# Mutating a nanobody against a DUF1492 domain-containing protein

Target, the DUF1492 domain-containing protein from Absicoccus: MDAKEYLRGIRKISYQIKEKREEIATLQAQIEGGSIGFESDGTQSGHTDTERNAHMIMDLTALKDELDHQSDMLILAMEKAIRLIAQMDDPLSQSILRLRYVRFESWESISTDLNYSVRHVHRLHAIALGEFQRILDKM

Starting nanobody, numbered sequentially along the chain: QVQLQESGGGLVQAGGSLRLSCAASGSINRLDLYGWYRQAPGKQREFVAISFGGYTNYAGSVKGRFTISRDNAKNTVYLQMNSLEPEDTAVYYCNVHILITDYWGQGTQVTVSA

A model of the two together, with the target as the first chain:
Amino acid sequence: MDAKEYLRGIRKISYQIKEKREEIATLQAQIEGGSIGFESDGTQSGHTDTERNAHMIMDLTALKDELDHQSDMLILAMEKAIRLIAQMDDPLSQSILRLRYVRFESWESISTDLNYSVRHVHRLHAIALGEFQRILDKM
Amino acid sequence: QVQLQESGGGLVQAGGSLRLSCAASGSINRLDLYGWYRQAPGKQREFVAISFGGYTNYAGSVKGRFTISRDNAKNTVYLQMNSLEPEDTAVYYCNVHILITDYWGQGTQVTVSA
């Protein structure tokens, strides 16, 4: 397995989960608004609004199920990444991979945290990926 | 939004122990990554410990002496610090990382006298 692809995959899952949570929150607010089934003049639109609410509840359930699956994937991947990073010998390499792939910091934030130029951080990151790849290859 | 409140810091003699607490407010779930970080005067903030799921990891300098734990029912994270050394003197910060968002406490001072 390619170390870079594995570690980048964690960030991708995290962003997908964030987007899914926002979608769920929006749909849930629409359902809980209580006025979805009412016209602007206060009358409840009939059978069509009941059918629309049922579809939204079914959609919400499906989104929540998908979110649970993605969350399980992230938990497994993140726990593995933390464990493998902890096996690395070089504390600087550990710090870079932890900051980038466990804390999801930007390169600029890592540069500030470690007091290195962004270009130097990229070079150190390449070294860290090499050590991580060797750990992955022994599994 | 999560608010974090640290407590348990103070002055302790070398070889002593302290237990830091971090009470979290708001909605916290299984995707939350909890951590402790510290910053000594004139130094950059450094990693101390993290807890994610059932997994924990420590900085080499504190491994075997410090233990991170959490009580999900109380939304509280702990850092048990044993065999304290003067080099452990710092402001300790609680951190909760939720996906791409960090939440930090205000910090609690730990001072270890020789």
């Amino acid at each position: 397995m390619d170390a870079k692809e594995y570690l980048r995959g964690i960030r991708k899952i995290s962003y997908q989960i964030k987007e899914k949570r926002e979608e769920i929150a929006t749909l849930q607010a629409q359902i809980e608004g209580g006025s979805i089934g009412f016209e602007s003049d206060g009358t409840q639109s009939g059978h069509t609004d009941t059918e629309r609410n049922a579809h939204m509840i079914m959609d919400l359930t499906a989104l929540k199920d998908e979110l649970d699956h993605q969350s399980d994937m992230l938990i497994l991947a993140m726990e593995k990444a933390i464990r493998l990073i902890a096996q690395m010998d070089d504390p600087l390499s550990q710090s870079i991979l932890r900051l980038r792939y466990v804390r999801f910091e930007s390169w600029e934030s890592i540069s500030t945290d470690l007091n290195y130029s962004v270009r130097h951080v990229h070079r150190l990151h390449a070294i860290a990926l090499g050590e991580f790849q060797r750990i992955l290859d022994k599994m | 939004q999560v608010q974090l409140q640290e407590s348990g810091g103070g002055l302790v003699q070398a070889g002593g122990s302290l237990r830091l607490s971090c009470a979290a407010s708001g909605s916290i779930n299984r995707l939350d990554l909890y951590g402790w970080y510290r910053q000594a005067p004139g130094k950059q903030r450094e990693f101390v410990a993290i807890s994610f799921g059932g997994y924990t990891n420590y900085a080499g300098s504190v491994k075997g002496r410090f233990t991170i734990s959490r009580d999900n029912a109380k939304n509280t994270v702990y850092l048990q610090m044993n065999s304290l050394e003067p080099e452990d003197t710092a402001v300790y910060y609680c951190n909760v990382h939720i996906l791409i968002t960090d939440y930090w406490g205000q910090g609690t001072q730990v001072t270890v006298s020789a």

All structures and outcomes described here are computed, and none comes from measurement.

Candidate 1. Next to the starting design, the L31→I variant is predicted to bind the target far worse. The binder's L31, in CDR1, rests against target residues I17, S71 and I75, whereas the variant cannot be placed reliably on the target. Isoleucine is as large and hydrophobic as leucine but branches closer to the backbone, so shape may matter here. The starting design remains the current lead.

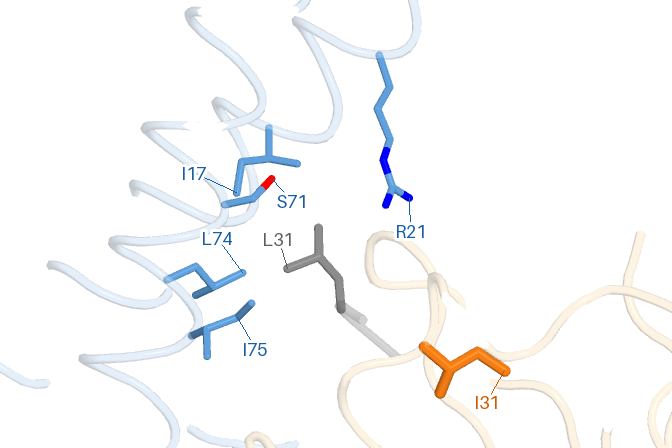
L31→I overlaid on the earlier design's pose near target I17, S71 and I75, with the old side chain gray, the new one orange and target residues blue. Throughout, dashed lines are the polar contacts of just the one model drawn; the text follows the consensus of the predictions, so the two can differ.

Candidate 2. Judged against the current lead, L31→V confers greatly diminished predicted binding. No trustworthy complex emerges. Valine shares isoleucine's early branch and is a carbon shorter, so it plausibly falls short of the target surface that leucine covers at I17, S71 and I75.

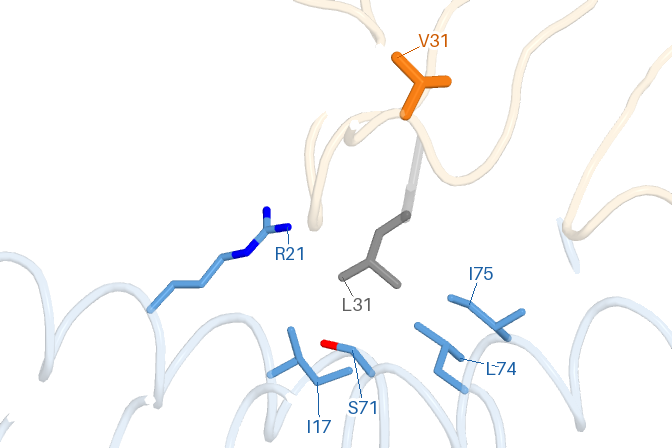
L31→V overlaid on the earlier design's pose near target I17, S71 and I75.

Candidate 3. The mutation L31→F is predicted to be strongly affinity-reducing. The binder's position on the target again becomes uncertain. Phenylalanine offers more hydrophobic surface than leucine, but its flat, rigid ring may not fit among target I17, S71 and I75. Hydrophobicity alone is evidently not enough, and L31 stays.

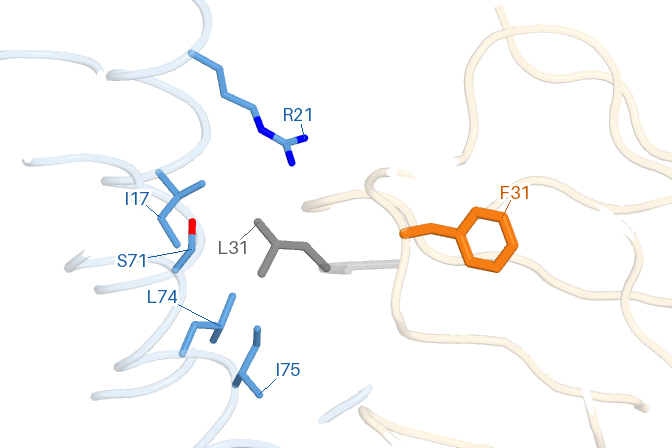
L31→F overlaid on the earlier design's pose near target I17, S71 and I75.

Candidate 4. Carrying L99→S, the binder forms a modelled interaction that is much weaker than that of the current lead. L99, in CDR3, lies along one target helix, touching S14, I17, K18 and R21, while the serine variant has no dependable binding mode. Lysine and arginine have hydrocarbon stems that a leucine can lean on, and a small, polar serine probably leaves these and I17 uncovered. L99 is kept.

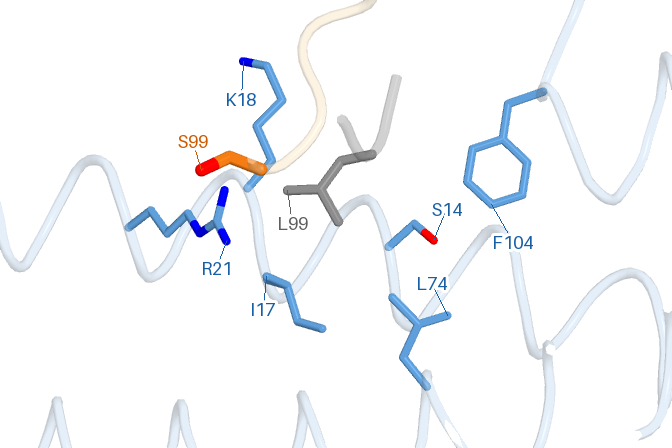
L99→S overlaid on the earlier design's pose near target S14, I17, K18 and R21.

Candidate 5. If the binder takes on I98→D, its engagement with the target is expected to be enhanced. This CDR3 position only grazes target R21, both before and after the mutation. Elsewhere, the binder's L99 loses contact with target K18 and R21, and its framework residue Q44 leaves target L114. These changes do not explain the gain, although a negative side chain may suit the neighbourhood of an arginine better than a hydrophobic one. The D98 variant becomes the current lead.

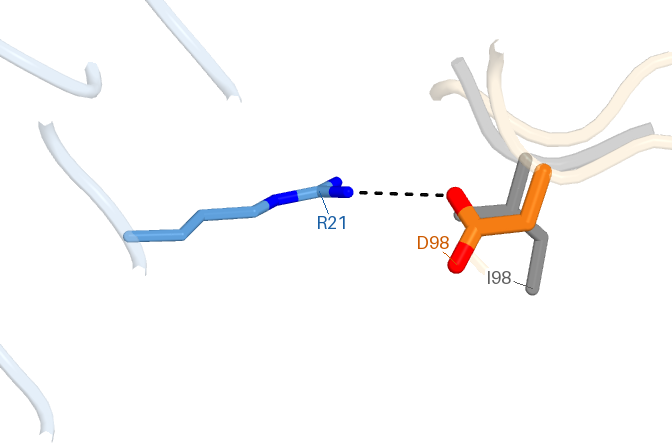
I98→D beside target R21.

Candidate 6. Next to the current lead, the Y55→V variant is predicted to bind far worse. The binder's Y55, in CDR2, lies against target E79 and R83, and with valine the complex is too uncertain to interpret. Valine removes both the aromatic ring and its hydroxyl, but without a reliable structure the cause of the drop cannot be assigned. The lead keeps Y55.

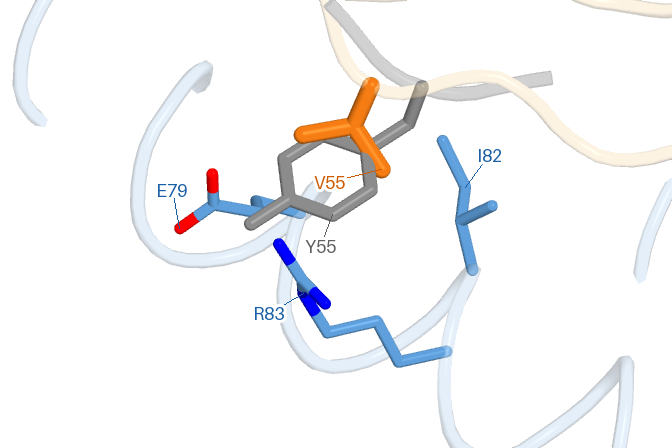
Y55→V near target E79, I82 and R83.

Candidate 7. Judged against the current lead, F52→W confers sharply diminished predicted binding. F52, in CDR2, sits on a largely hydrophobic stretch of target helix formed by I75, M78, E79 and I82. The tryptophan variant finds no convincing placement, which suggests that a site suited to a phenyl ring cannot take the larger indole. F52 is retained.

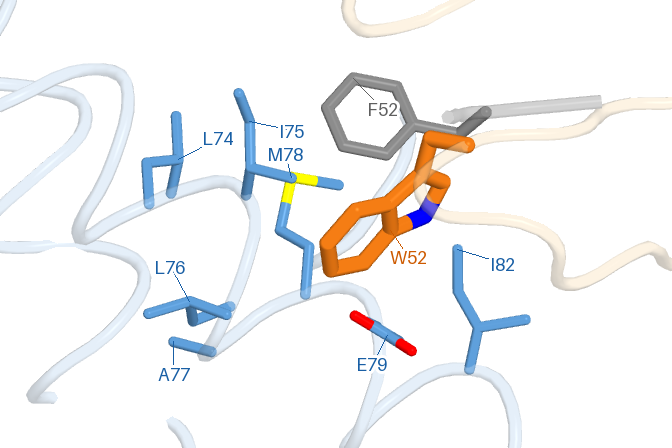
F52→W near target I75, M78, E79 and I82.

Candidate 8. The mutation R30→T is computed to be strongly affinity-reducing. The binder's R30, in CDR1, makes salt bridges with target D68 and D72 and also touches I75. The threonine variant yields no reliable complex. Threonine is short and neutral, so the likely cost is the loss of a positive charge that can reach the aspartates. The lead is unchanged.

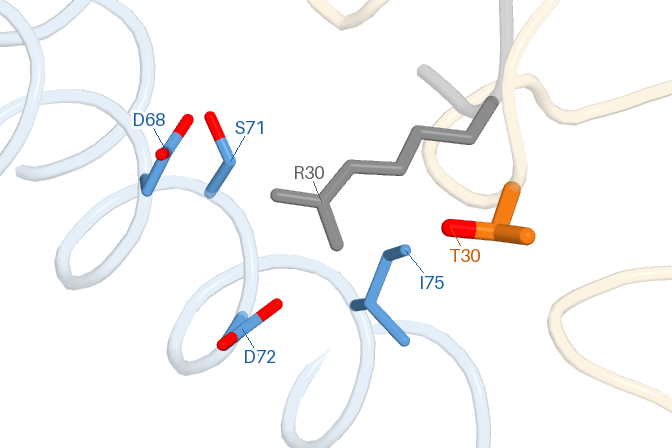
R30→T near target D68, D72 and I75.

Candidate 9. Carrying D98→N, the binder forms a predicted interaction that is stronger than that of the current lead. Where aspartate only brushes target R21, asparagine hydrogen-bonds to it, and the binder's L31 gains a contact with target L74. The two side chains are nearly the same size, so the result suggests that a well-placed polar group is worth more here than a negative charge held at a distance. The N98 variant becomes the current lead.

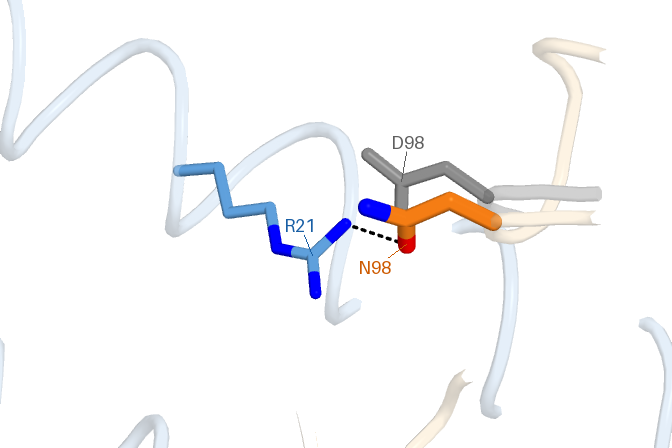
D98→N beside target R21.

Candidate 10. If the binder takes on N95→D, its engagement with the target is expected to be severely impaired. N95, in CDR3, hydrogen-bonds to target R103, and aspartate turns this into a salt bridge. The binder's L99 also gains a contact with target L74. However, binder N98 loses its hydrogen bond to target R21, and binder D102 comes close to the like-charged target E105. These changes may outweigh the new salt bridge, which shows why a charge pair must be judged together with its effects on the rest of the loop. N95 stays.

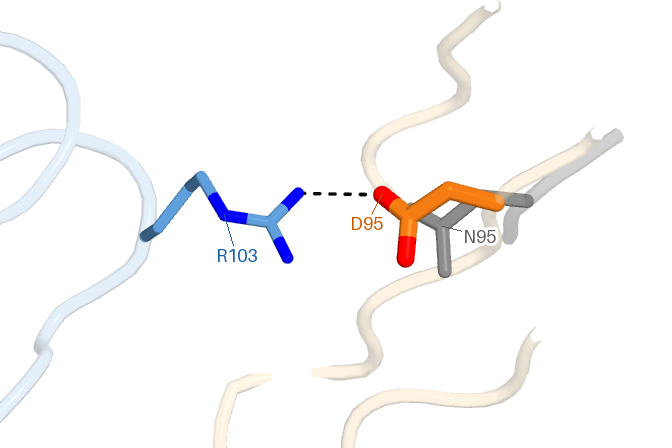
N95→D beside target R103.

Candidate 11. Next to the current lead, the R30→W variant is predicted to bind far worse. In this lead, R30 hydrogen-bonds to the backbone of target D68, in addition to pairing with D68 and D72 and touching I75. With tryptophan, no binding mode is well supported. A large ring could in principle cover I75, but it has no charge to offer the aspartates.

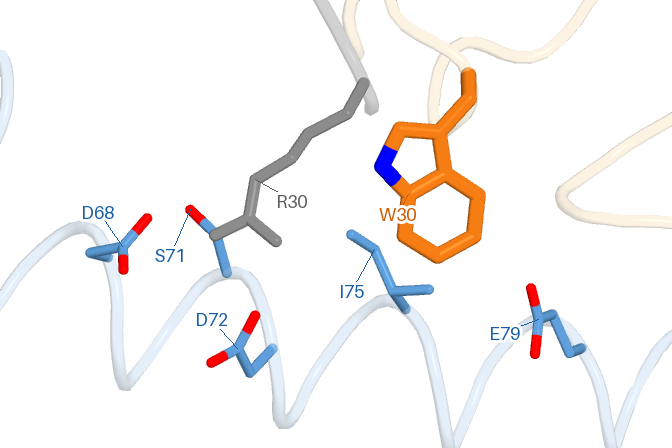
R30→W overlaid on the earlier design's pose near target D68, D72 and I75.

Candidate 12. Judged against the current lead, R30→L confers greatly diminished predicted binding. The complex is again poorly defined. Leucine resembles the hydrocarbon stem of arginine but lacks the charged tip that meets target D68 and D72. Small polar, aromatic and aliphatic replacements all fare badly, pointing to that tip as the important feature, and R30 is kept.

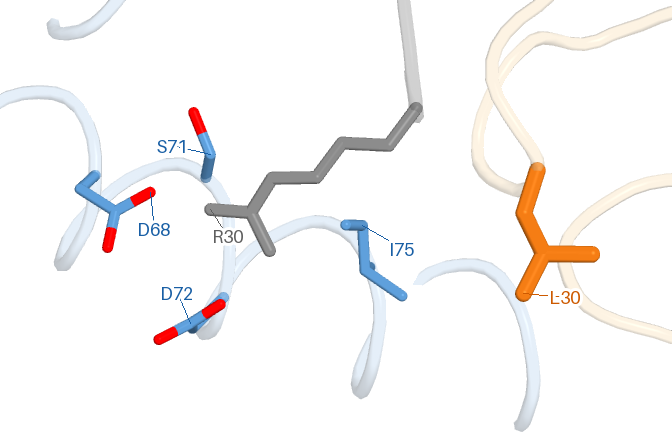
R30→L overlaid on the earlier design's pose near target D68, D72 and I75.

Candidate 13. The mutation N98→K is predicted to be strongly affinity-reducing. The binder's N98 hydrogen-bonds to target R21, while the lysine variant cannot be positioned with any certainty. Lysine cannot accept a hydrogen bond from arginine through its charged side chain, and the two positive charges probably repel. The lead retains N98.

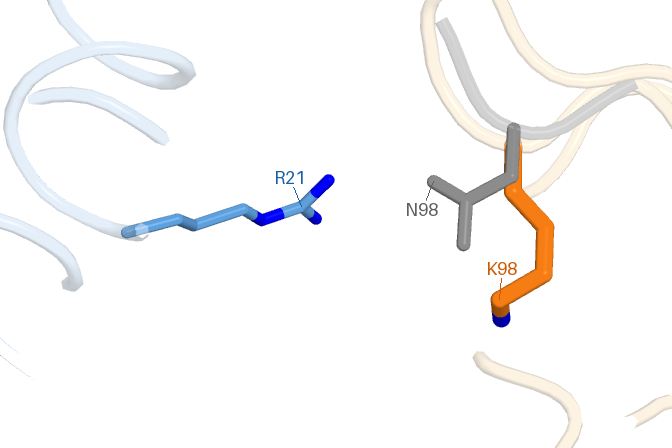
N98→K overlaid on the earlier design's pose beside target R21.

Candidate 14. Carrying L31→V, now alongside N98, the binder forms a modelled interaction that is much weaker than that of the current lead. L31 here touches target L74 as well as I17, S71 and I75, and valine once more gives no credible complex. The agreement with candidate 2 supports the idea that this site needs leucine's reach and shape, so L31 remains.

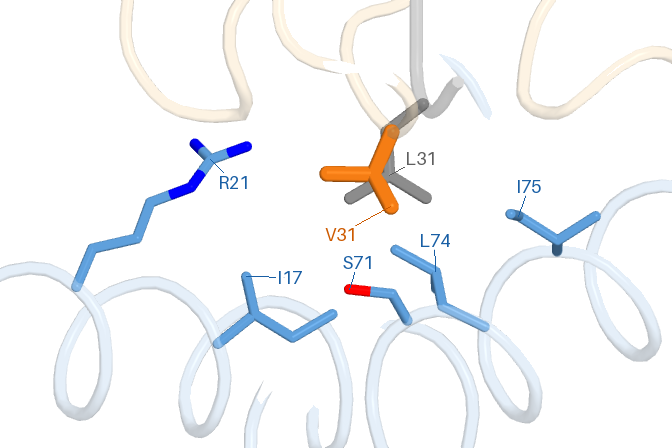
L31→V near target I17, S71, L74 and I75.

Candidate 15. If the binder takes on Y55→V, this time alongside N98, its engagement with the target is expected to be greatly enhanced. In the current lead, Y55 touches only target E79. Valine nestles against E79, I82 and R83, and the backbone of the binder's neighbouring G54 gains a hydrogen bond to E79. The compact side chain may let CDR2 settle closer to the helix. Yet the same mutation fares far worse in candidate 6, which differs only in having D98. Any benefit therefore appears to depend on the rest of the binder, and the contacts do not reveal why. The V55 variant becomes the current lead.

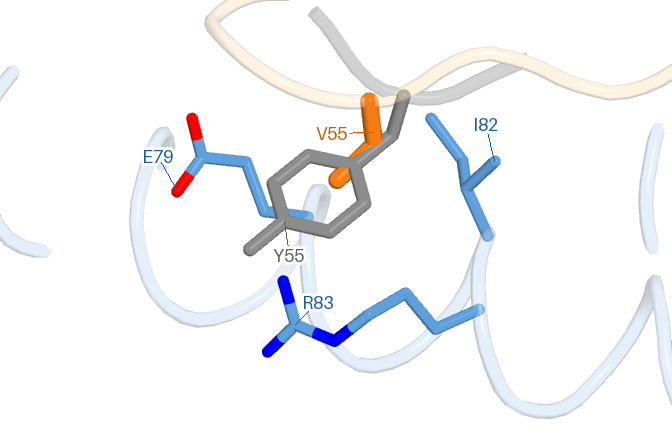
Y55→V near target E79, I82 and R83.

Candidate 16. Next to the current lead, the L99→R variant is predicted to bind far worse. The binder's L99 now rests on target I17, K18 and F104, and arginine leaves the complex unresolved. It would bring a positive charge to a hydrophobic patch bordered by K18 and R21. Together with the serine result, this suggests that the position needs nonpolar bulk, and L99 is kept.

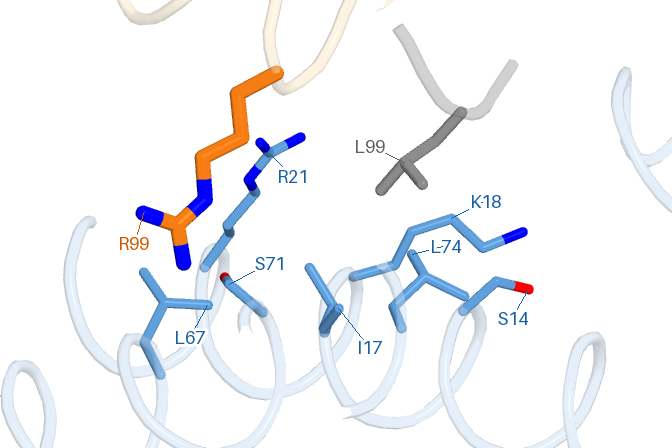
L99→R overlaid on the earlier design's pose near target I17, K18 and R21.

The best design overall is candidate 15, which carries Y55→V and I98→N, the latter reached by way of aspartate. It is predicted to bind far better than the starting nanobody, and its interface is modelled with confidence.

Final sequence: QVQLQESGGGLVQAGGSLRLSCAASGSINRLDLYGWYRQAPGKQREFVAISFGGVTNYAGSVKGRFTISRDNAKNTVYLQMNSLEPEDTAVYYCNVHNLITDYWGQGTQVTVSA

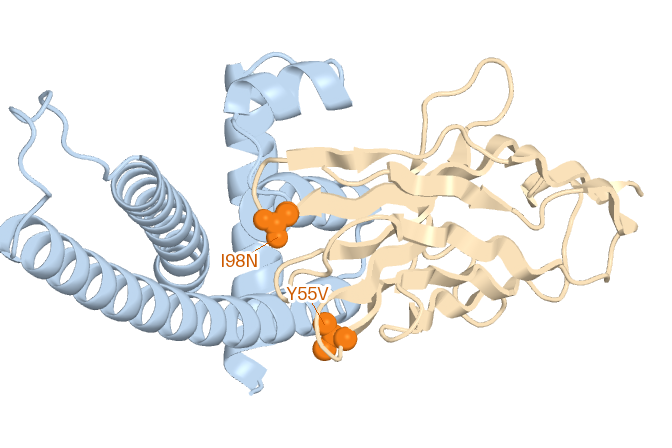
The final complex, with the target pale blue, the binder pale orange and the side chains that differ from the start as orange spheres.

Against this target, the predictions favor closely fitted hydrophobic side chains on the helices. Binder L31 covers target I17, S71, L74 and I75, binder F52 covers I75, M78, E79 and I82, and binder L99 covers I17, K18 and F104. Valine at binder position 55 suits target E79, I82 and R83, but is favored only in the design that also has N98.

Around these contacts, the predictions favor specific polar partners. Arginine at binder position 30 pairs with target D68 and D72, and asparagine at 98 hydrogen-bonds to target R21. Target R103 is held by a salt bridge from binder D102 and by hydrogen bonds from Y37, N95 and H97, the last to its backbone. Of these residues, only N95 is tested by mutation.

On the same computed evidence, a binder should avoid an uncharged residue at 30, a smaller, differently branched or aromatic residue at 31, and a larger ring at 52. It should also avoid aspartate at 95, a positive charge at 98, and a small polar or positively charged side chain at 99.